The target is a DUF2622 domain-containing protein, with this sequence: MSKYIVRVELRDSESADYNELHEKMNAFGFYRFAKFTGSDDFYNLPDAEYMFYGTKATETVSYVGHLAKNVAEKIRKNPKVVVTEVKDLFQLGLDKF

The starting binder, a nanobody numbered sequentially along its chain, was: QVQLVESGGGLVQPGGSLRLSCAASGFTFSEYNMNWVRQPPGKGLEWVSGITLDGDHTTYADSVEGRFTIIRDNDKKMVYLQMTSLKTEDTAVYYCARYFASSRGTGTSHEGQGTQVTVSS

In silico complex, binder last:
């Protein structure tokens, strides 16, 4: 299982657009929370960040990026998308799930 | 009005199996990711599993991967959790949920009463 942190920034956005973004992203398996090293608890990710769990060999960084971009484009054109495959996760100051 | 009704919990021995059900109504079920979350005794909520709106992608917490299977039936507006190889640490109240990260507490307003799973010798 691969773990991806996905960051999406909308262009020309209003705050309500990010609420819609979170709902649409969640529907396609992008979660607003994650488990971090050193805790059994889940934490809410910072705004505009998501966790995606890759369970198929076809779910590469580029696949996940195109999926995220396609979802975000339902809201605003030409969103900024960065996908990082992660080995480990550390946090300070996040709110528990 | 949104309603989620969990069932199928009970007392089971370690290594046993159980299938949880969740009946959904009052919203367009096929437009939402569905999740199972659980609350162990004296602890906060723990995410267990999620399934995408079309059922094409499933995800699991590390603690249950390989033992639990999430299934949905959009025609019947049902989501299920098939649990096998149960452990005492799986003891919890289990809820199905539509999770939204956009507002505080929104996920909890769409959870049902839950169903108790107790894994004990």
């Amino acid at each position: 299982m691969s773990k991806y942190i996905v960051r999406v920034e909308l262009r020309d956005s209003e705050s309500a657009d990010y609420n819609e973004l979170h709902e649409k992203m969640n529907a396609f398996g992008f979660y607003r929370f994650a488990k971090f090293t050193g805790s059994d608890d889940f934490y809410n990710l910072p705004d505009a960040e998501y966790m995606f769990y890759g369970t198929k060999a076809t779910e590469t960084v580029s696949y996940v990026g195109h999926l995220a971009k396609n979802v975000a484009e339902k809201i605003r054109k030409n969103p900024k998308v960065v996908v990082t495959e992660v080995k480990d996760l550390f946090q300070l100051g996040l709110d528990k799930f | 009005q949104v309603q989620l009704v969990e069932s199928g919990g009970g007392l089971v021995q370690p290594g046993g199996s159980l299938r949880l059900s969740c009946a959904a109504s009052g919203f367009t079920f096929s437009e939402y990711n569905m999740n199972w979350v659980r609350q162990p005794p004296g602890k906060g909520l723990e995410w267990v599993s999620g399934i995408t709106l079309d059922g094409d992608h499933t995800t699991y917490a590390d603690s249950v991967e390989g033992r639990f299977t999430i299934i949905r039936d959009n025609d019947k507006k049902m989501v299920y959790l098939q649990m096998t190889s149960l452990k005492t640490e799986d003891t919890a109240v289990y809820y199905c949920a539509r999770y939204f990260a956009s507002s505080r507490g929104t996920g909890t307003s769409h959870e049902g009463q839950g169903t108790q799973v107790t894994v004990s010798s």

All structures and outcomes described here are computed predictions, and none has been checked by experiment.

Round 1 made the mutation L53P in CDR2, where the binder's Leu53 lay against target Ala27 and Phe28 and shared a backbone hydrogen bond with Ala27. The change was predicted to be harmful, so the starting design remained the reference, the best design so far and the basis for the next round. No reliable binding pose emerged. Proline has no amide hydrogen and restricts the backbone, which may have disturbed the pairing with Ala27.

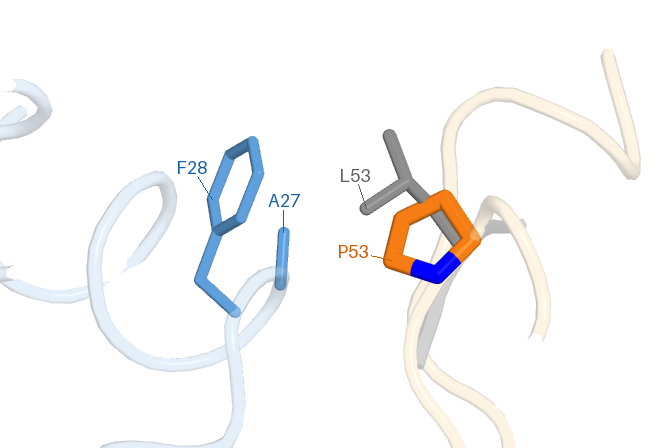
L53P beside target Ala27 and Phe28, with the old side chain in gray, the new one in orange and target residues in blue. Only one of the repeated predictions is pictured each time, with dashes for its possible hydrogen bonds; a bond that most other predictions lack is treated as absent in the text.

Round 2 combined N33G in CDR1 with G105H in the framework. Asn33 had touched target Asn26 and Ala27, hydrogen bonding to the Asn26 backbone and to Tyr31, while Gly105 had no lasting contact. The pair was predicted to be helpful and became the reference. Gly33 only grazed Asn26 and Ala27, and His105 found no steady partner, but binder Thr52 now rested on Ala27. Removing the asparagine may have let CDR2 settle closer, although neither mutation can be credited alone.

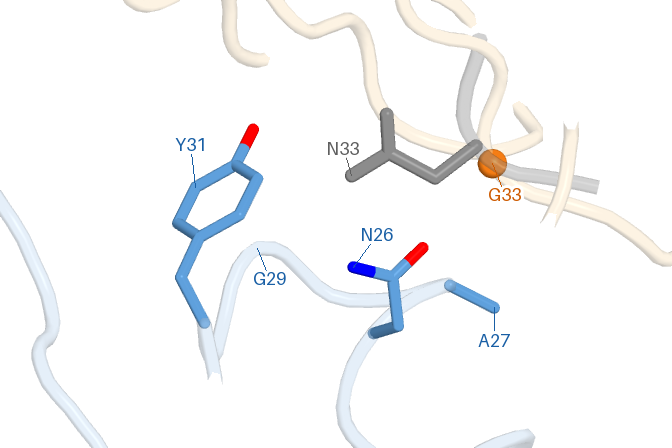
N33G with target Asn26, Ala27, Gly29 and Tyr31.

Round 3 tried L53P on this new reference, in which Leu53 kept its backbone bond to target Ala27 and leaned on Phe28. Once more the mutation was predicted to be harmful, and it was dropped. Pro53 touched both target residues, but the hydrogen bond was gone, as was the contact between binder Thr52 and Ala27. Nonpolar contact alone apparently could not replace the backbone pairing.

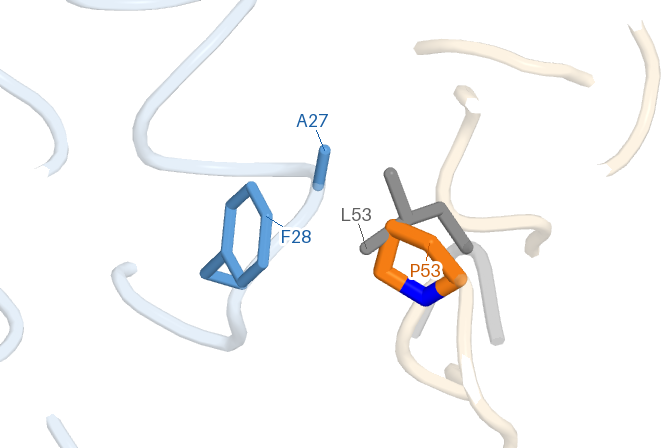
L53P next to target Ala27 and Phe28.

Round 4 introduced T106G at a framework position where threonine had no regular contact with the target. Predicted to be helpful, it was carried into the reference. Gly106 had no regular contact either, so the contacts did not explain the gain. Glycine may have allowed a backbone shape that a branched residue resists.

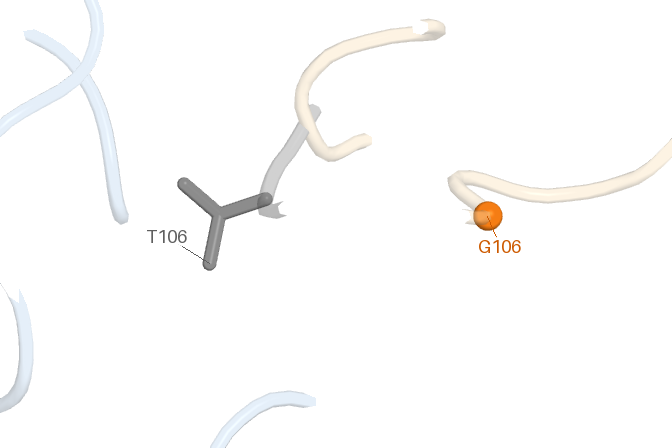
T106G, with the old binder laid onto the new pose and no target residue near enough to draw.

Round 5 paired L53P with H57L, both in CDR2. Leu53 had its usual contacts with target Ala27 and Phe28, and His57 sat against target Phe52 while hydrogen bonding to the backbone of target Tyr53. The combination was predicted to be very harmful and was discarded. The complex could not be modelled with confidence. A leucine side chain cannot form the histidine's hydrogen bond, a loss that probably added to the cost of the proline.

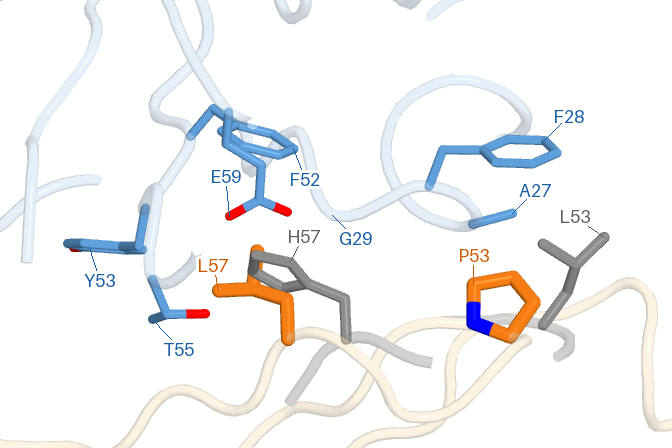
H57L and L53P among target Ala27, Phe28, Phe52, Tyr53 and Glu59.

In round 6, CDR2 received G50F and T52I. Gly50 had just brushed target Tyr31, and Thr52 had rested on Ala27 and Phe28. These mutations were predicted to be strongly harmful, leaving the reference as it was. The variant had no dependable pose. A phenyl ring may not fit where glycine lay so near the target, though the isoleucine could also have contributed.

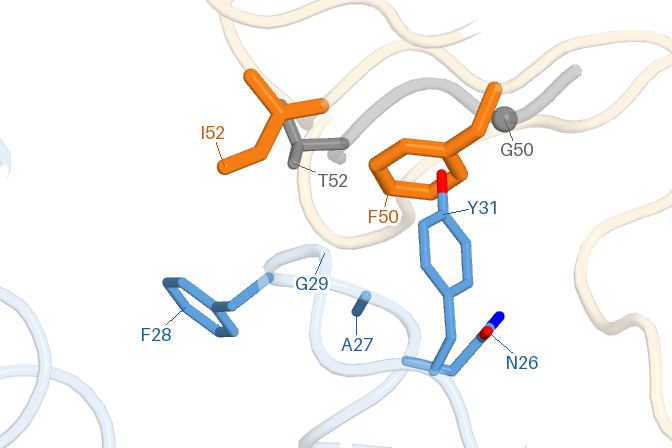
G50F and T52I near target Asn26, Ala27, Phe28 and Tyr31.

Round 7 joined G50A in CDR2 to R104P in the framework. The old residues made only glancing contacts, Gly50 with target Tyr31 and Arg104 with target Asp95. The predicted effect was very harmful, and neither was kept. No convincing pose was found. Even a methyl group might crowd position 50, or the proline might have distorted the chain following CDR3.

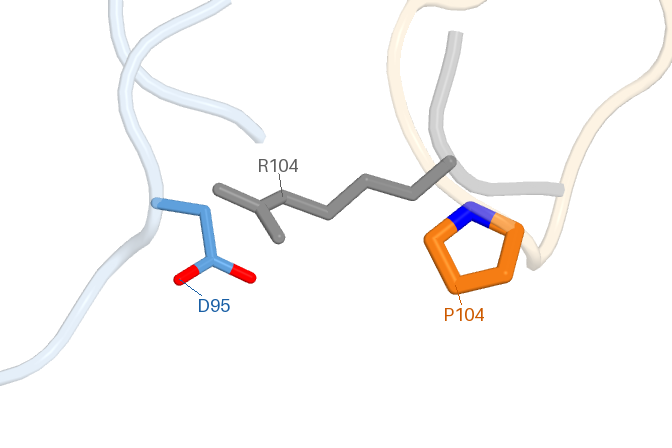
R104P beside target Asp95.

Round 8 tested I51M alone, at a CDR2 residue that scarcely reached target Tyr31. It was predicted to be harmful and was set aside. Met51 made the same faint contact, but a salt bridge between binder Asp62 and target Lys35 disappeared. The branched isoleucine may support the shape of CDR2 and so influence contacts some distance away.

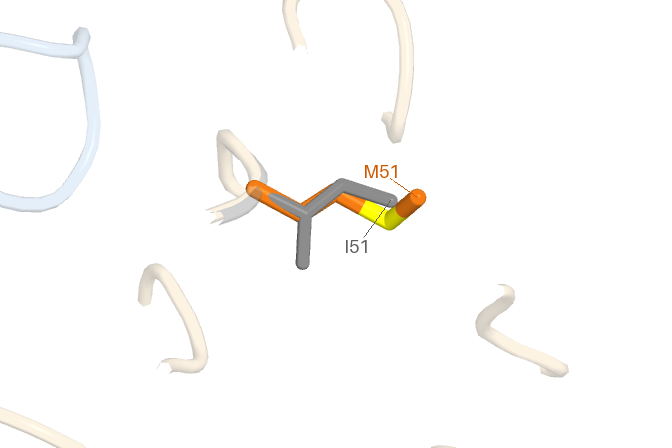
I51M, with no target residue close enough to be shown.

Round 9 made I51Y together with F100L in CDR3. Ile51 had skimmed target Tyr31, and Phe100 had pressed against target Phe97. Predicted to be severely harmful, the pair was rejected. Tyr51 still only skimmed Tyr31, and Leu100 lightly touched target Phe33 and Phe97. Binder His57 gained contact with target Glu59, and binder Thr59 a hydrogen bond to Tyr31. However, the binder lost the Thr52 contact with Ala27, the His57 bond to Tyr53 and the Asp62 salt bridge. This pattern suggested a shifted CDR2, perhaps displaced by the bulky tyrosine.

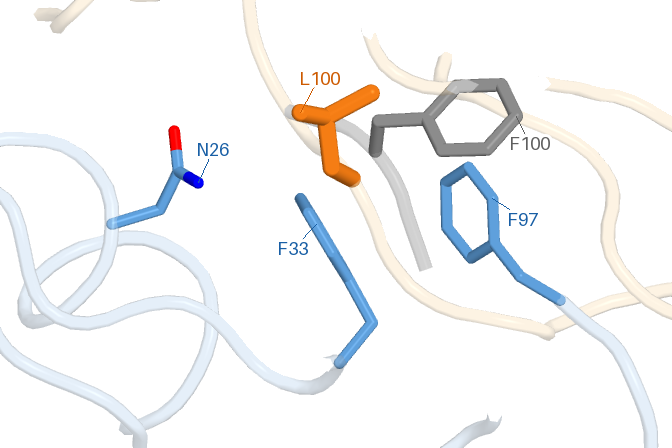
F100L with target Asn26, Phe33 and Phe97.

Round 10 applied H57F to the CDR2 histidine that contacted target Phe52 and bonded to the Tyr53 backbone. On its own, this mutation was predicted to be very harmful, and the reference stood. The binder could not be placed reliably. Phenylalanine offers a ring but, like the leucine tried earlier, no side-chain hydrogen bond, so the polar nitrogens of histidine probably mattered.

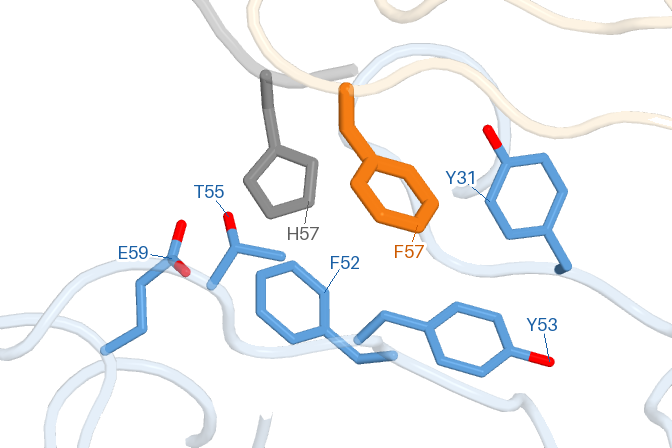
H57F surrounded by target Tyr31, Phe52, Tyr53, Thr55 and Glu59.

In round 11, T59M replaced a CDR2 threonine that lay against target Tyr31 and Tyr53. The swap was predicted to be harmful, so threonine stayed. Met59 touched the same tyrosines, leaving no clear explanation in the contacts. A short side chain with a hydroxyl may suit this spot better than a long, flexible one.

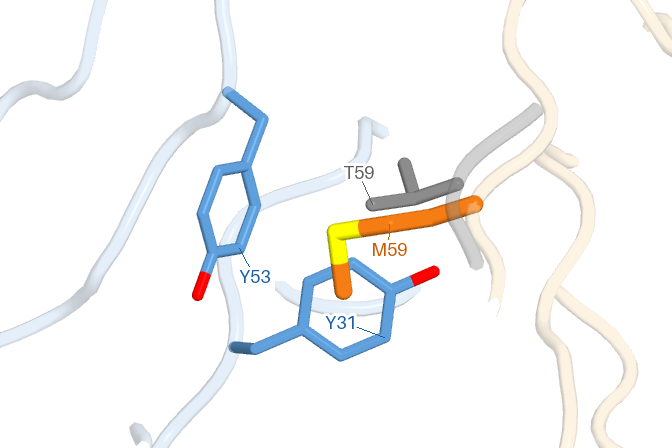
T59M against target Tyr31 and Tyr53.

Round 12 altered CDR3 with Y99D and F100H. Tyr99 had stretched along His22, Glu23 and Asn26 of a target helix, and Phe100 had met target Phe97. Together the mutations were predicted to be harmful and were not retained. Asp99 kept only the contact with Glu23, bringing two negative charges close. His100 touched target Phe33 and Phe97, and binder Val37 reached Phe97, but binder Asp56 lost a backbone hydrogen bond to target Lys56. Repulsion and the loss of the tyrosine's broad surface plausibly outweighed the gains.

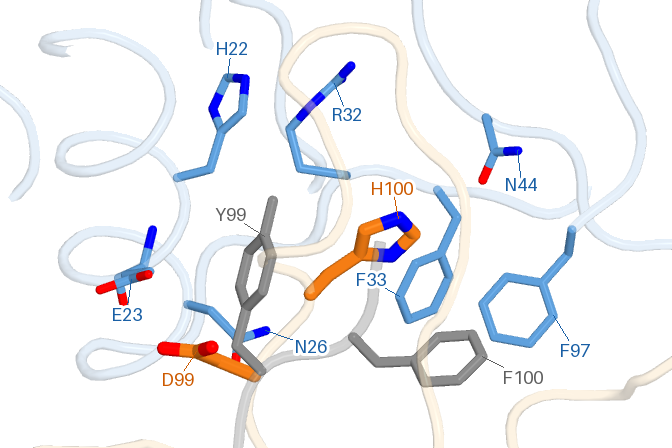
F100H and Y99D near target His22, Glu23, Asn26, Phe33 and Phe97.

Round 13 brought G50K in CDR2 and S102T in CDR3. Gly50 had been at the edge of contact with target Tyr31, and Ser102 had hydrogen bonded to target Asn44. This pair was predicted to be highly harmful and went no further. It yielded no trustworthy pose. Every replacement of Gly50 had now fared badly, consistent with a lack of room, although each came with a second mutation.

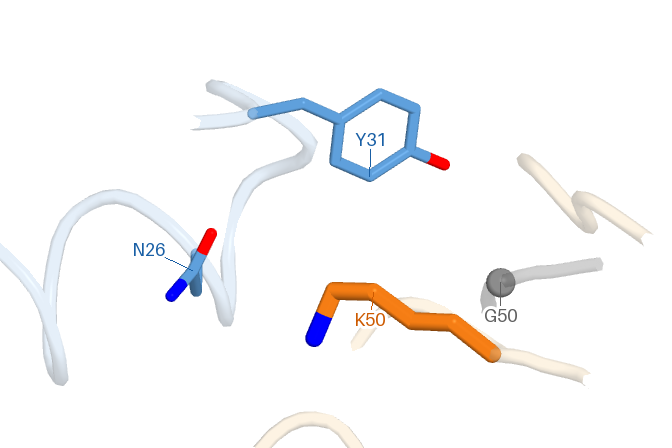
G50K beside target Asn26 and Tyr31.

Round 14 coupled Y32M in CDR1 with L53V in CDR2. Tyr32 had leaned on target Glu23, and Leu53 had covered Ala27 and Phe28. The result was predicted to be harmful, and the reference was unchanged. Met32 had no stable contact, while Val53 preserved the backbone bond and packing with Ala27 but no longer reached Phe28. Binder Val37 picked up target Phe97, and the Asp62 salt bridge was lost. Thinner coverage of the target helix was a likely cause.

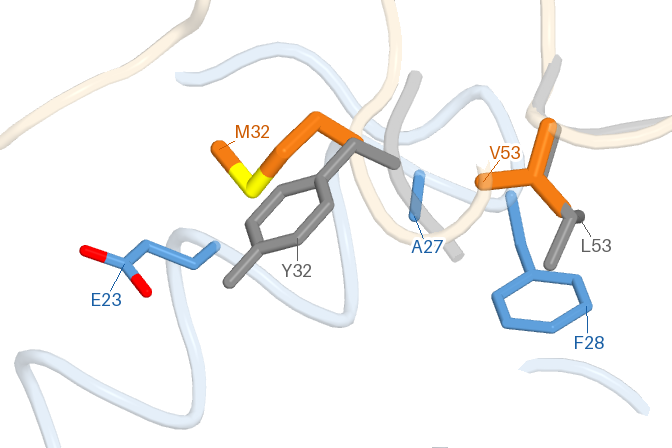
L53V and Y32M with target Glu23, Ala27 and Phe28.

Round 15 made G106P at the framework glycine, which still lacked a steady target partner. The mutation was predicted to be harmless but offered no advantage, so glycine was kept. Pro106 made no lasting contact either. That rigid proline did about as well as glycine argued against flexibility as the explanation for round 4. Removing threonine may have been what counted.

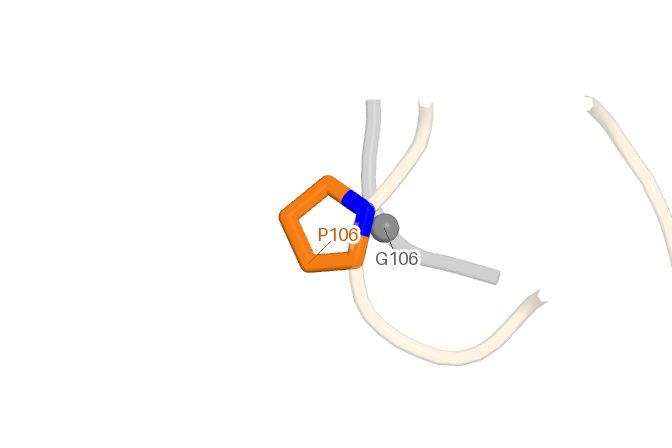
G106P, with no target residue within drawing distance.

In round 16, F100S removed the CDR3 ring that rested on target Phe97. This was predicted to be helpful, and the variant became the reference. Ser100 had no persistent contact, yet binder Ala101 now met target Asn19, Arg104 formed a backbone hydrogen bond to target Asn44, and His105 settled on Phe97. Binder Ala61 lost its contact with target Phe42. Serine, smaller than the leucine and histidine tried in earlier pairs, may have let the neighbouring chain rearrange against the target.

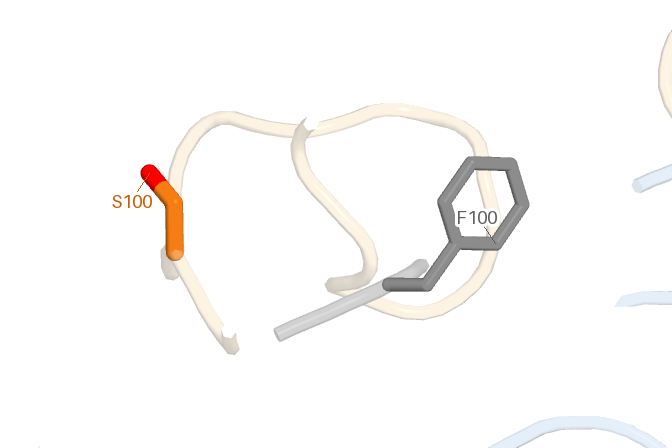
F100S, with the old binder overlaid on the new pose and no target residue close enough to appear.

Round 17 combined A101G in CDR3 with T108M in the framework. Ala101 had touched target Asn19, and Thr108 had lain against target Phe33 and Phe97. The two were predicted to be helpful and entered the reference together. Gly101 made no steady contact and the Arg104 bond to Asn44 vanished, while Met108 retained both phenylalanines. Methionine may fit these aromatic rings better than the shorter, polar threonine, but its effect was not separated from the glycine's.

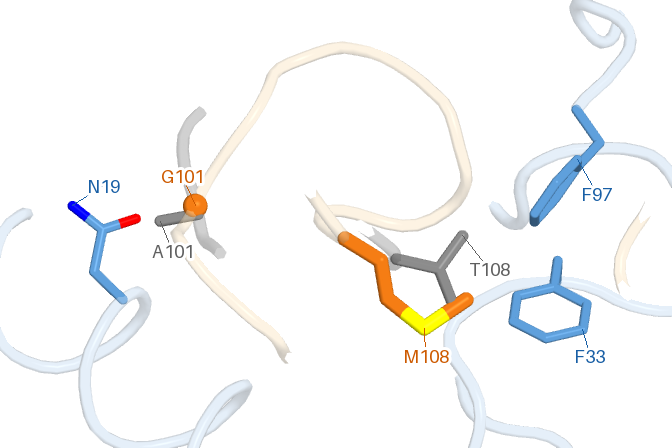
T108M and A101G with target Asn19, Phe33 and Phe97.

Round 18 tried H105L, changing the framework histidine that contacted target Phe97. It was predicted to be harmless, with no real gain, and histidine remained. Leu105 had no consistent partner, and binder Gly106 lost a backbone hydrogen bond it had acquired with target Asn44. In exchange, binder Asn35 bonded to target Asn26, and Tyr99 touched target Arg32 and bonded to its backbone. The gains and losses seemed to cancel.

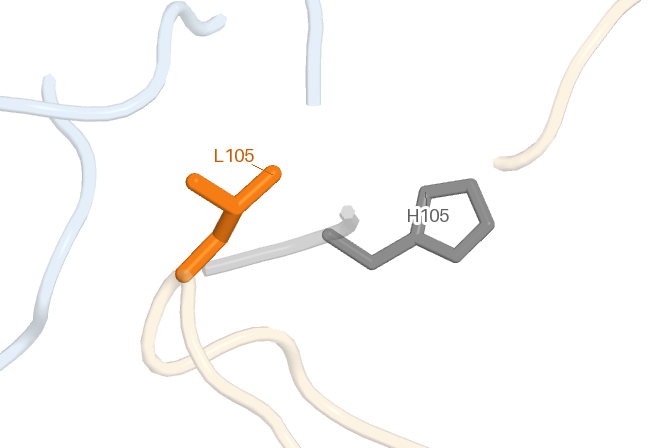
H105L, with the old binder superposed on the new pose and no target residue near enough to show.

The best design was the one from round 17, which carried N33G, F100S, A101G, G105H, T106G and T108M. It was predicted to be far better than the start, with a confidently modelled interface. Its sequence was: QVQLVESGGGLVQPGGSLRLSCAASGFTFSEYGMNWVRQPPGKGLEWVSGITLDGDHTTYADSVEGRFTIIRDNDKKMVYLQMTSLKTEDTAVYYCARYSGSSRHGGMSHEGQGTQVTVSS

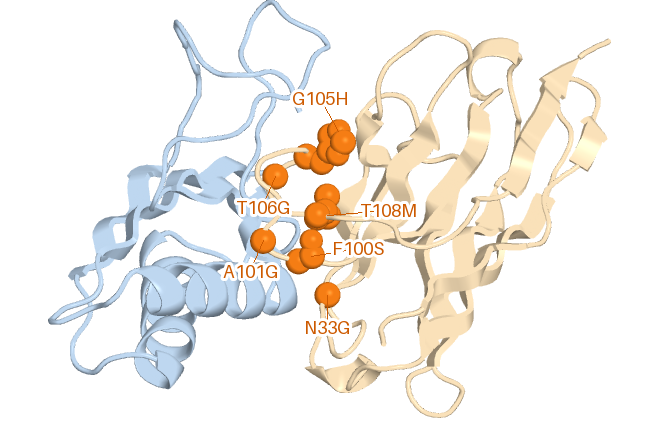
The whole final complex, with the target in pale blue, the binder in pale orange and side chains that differ from the start as orange spheres.

Against this target, the predictions favored a closely fitted CDR2. Leu53 supplied both a backbone bond to target Ala27 and enough nonpolar length to reach Phe28, with Thr52 alongside. Position 57 called for a polar ring, as histidine contacted target Phe52 and hydrogen bonded to Glu59 and the Tyr53 backbone. Compact Thr59 suited target Tyr31 and Tyr53, and the binder's acidic Asp56 and Asp62 paired with target Lys56 and Lys35. Elsewhere, the binder's aromatic Tyr32 and Tyr99 covered the target helix around Glu23. Framework Val37, Trp47, His105 and Met108 gathered around target Phe97, with Trp47 also reaching Tyr31, Phe33 and Phe42.

The favored designs had small residues at binder positions 33, 50, 100 and 101, isoleucine at 51, and glycine or proline at 106. The predictions disfavored proline at 53, purely nonpolar side chains at 57 and methionine at 51 or 59. On the weaker evidence of paired mutations, they also argued against enlarging Gly50 or placing a negative charge at 99, next to target Glu23.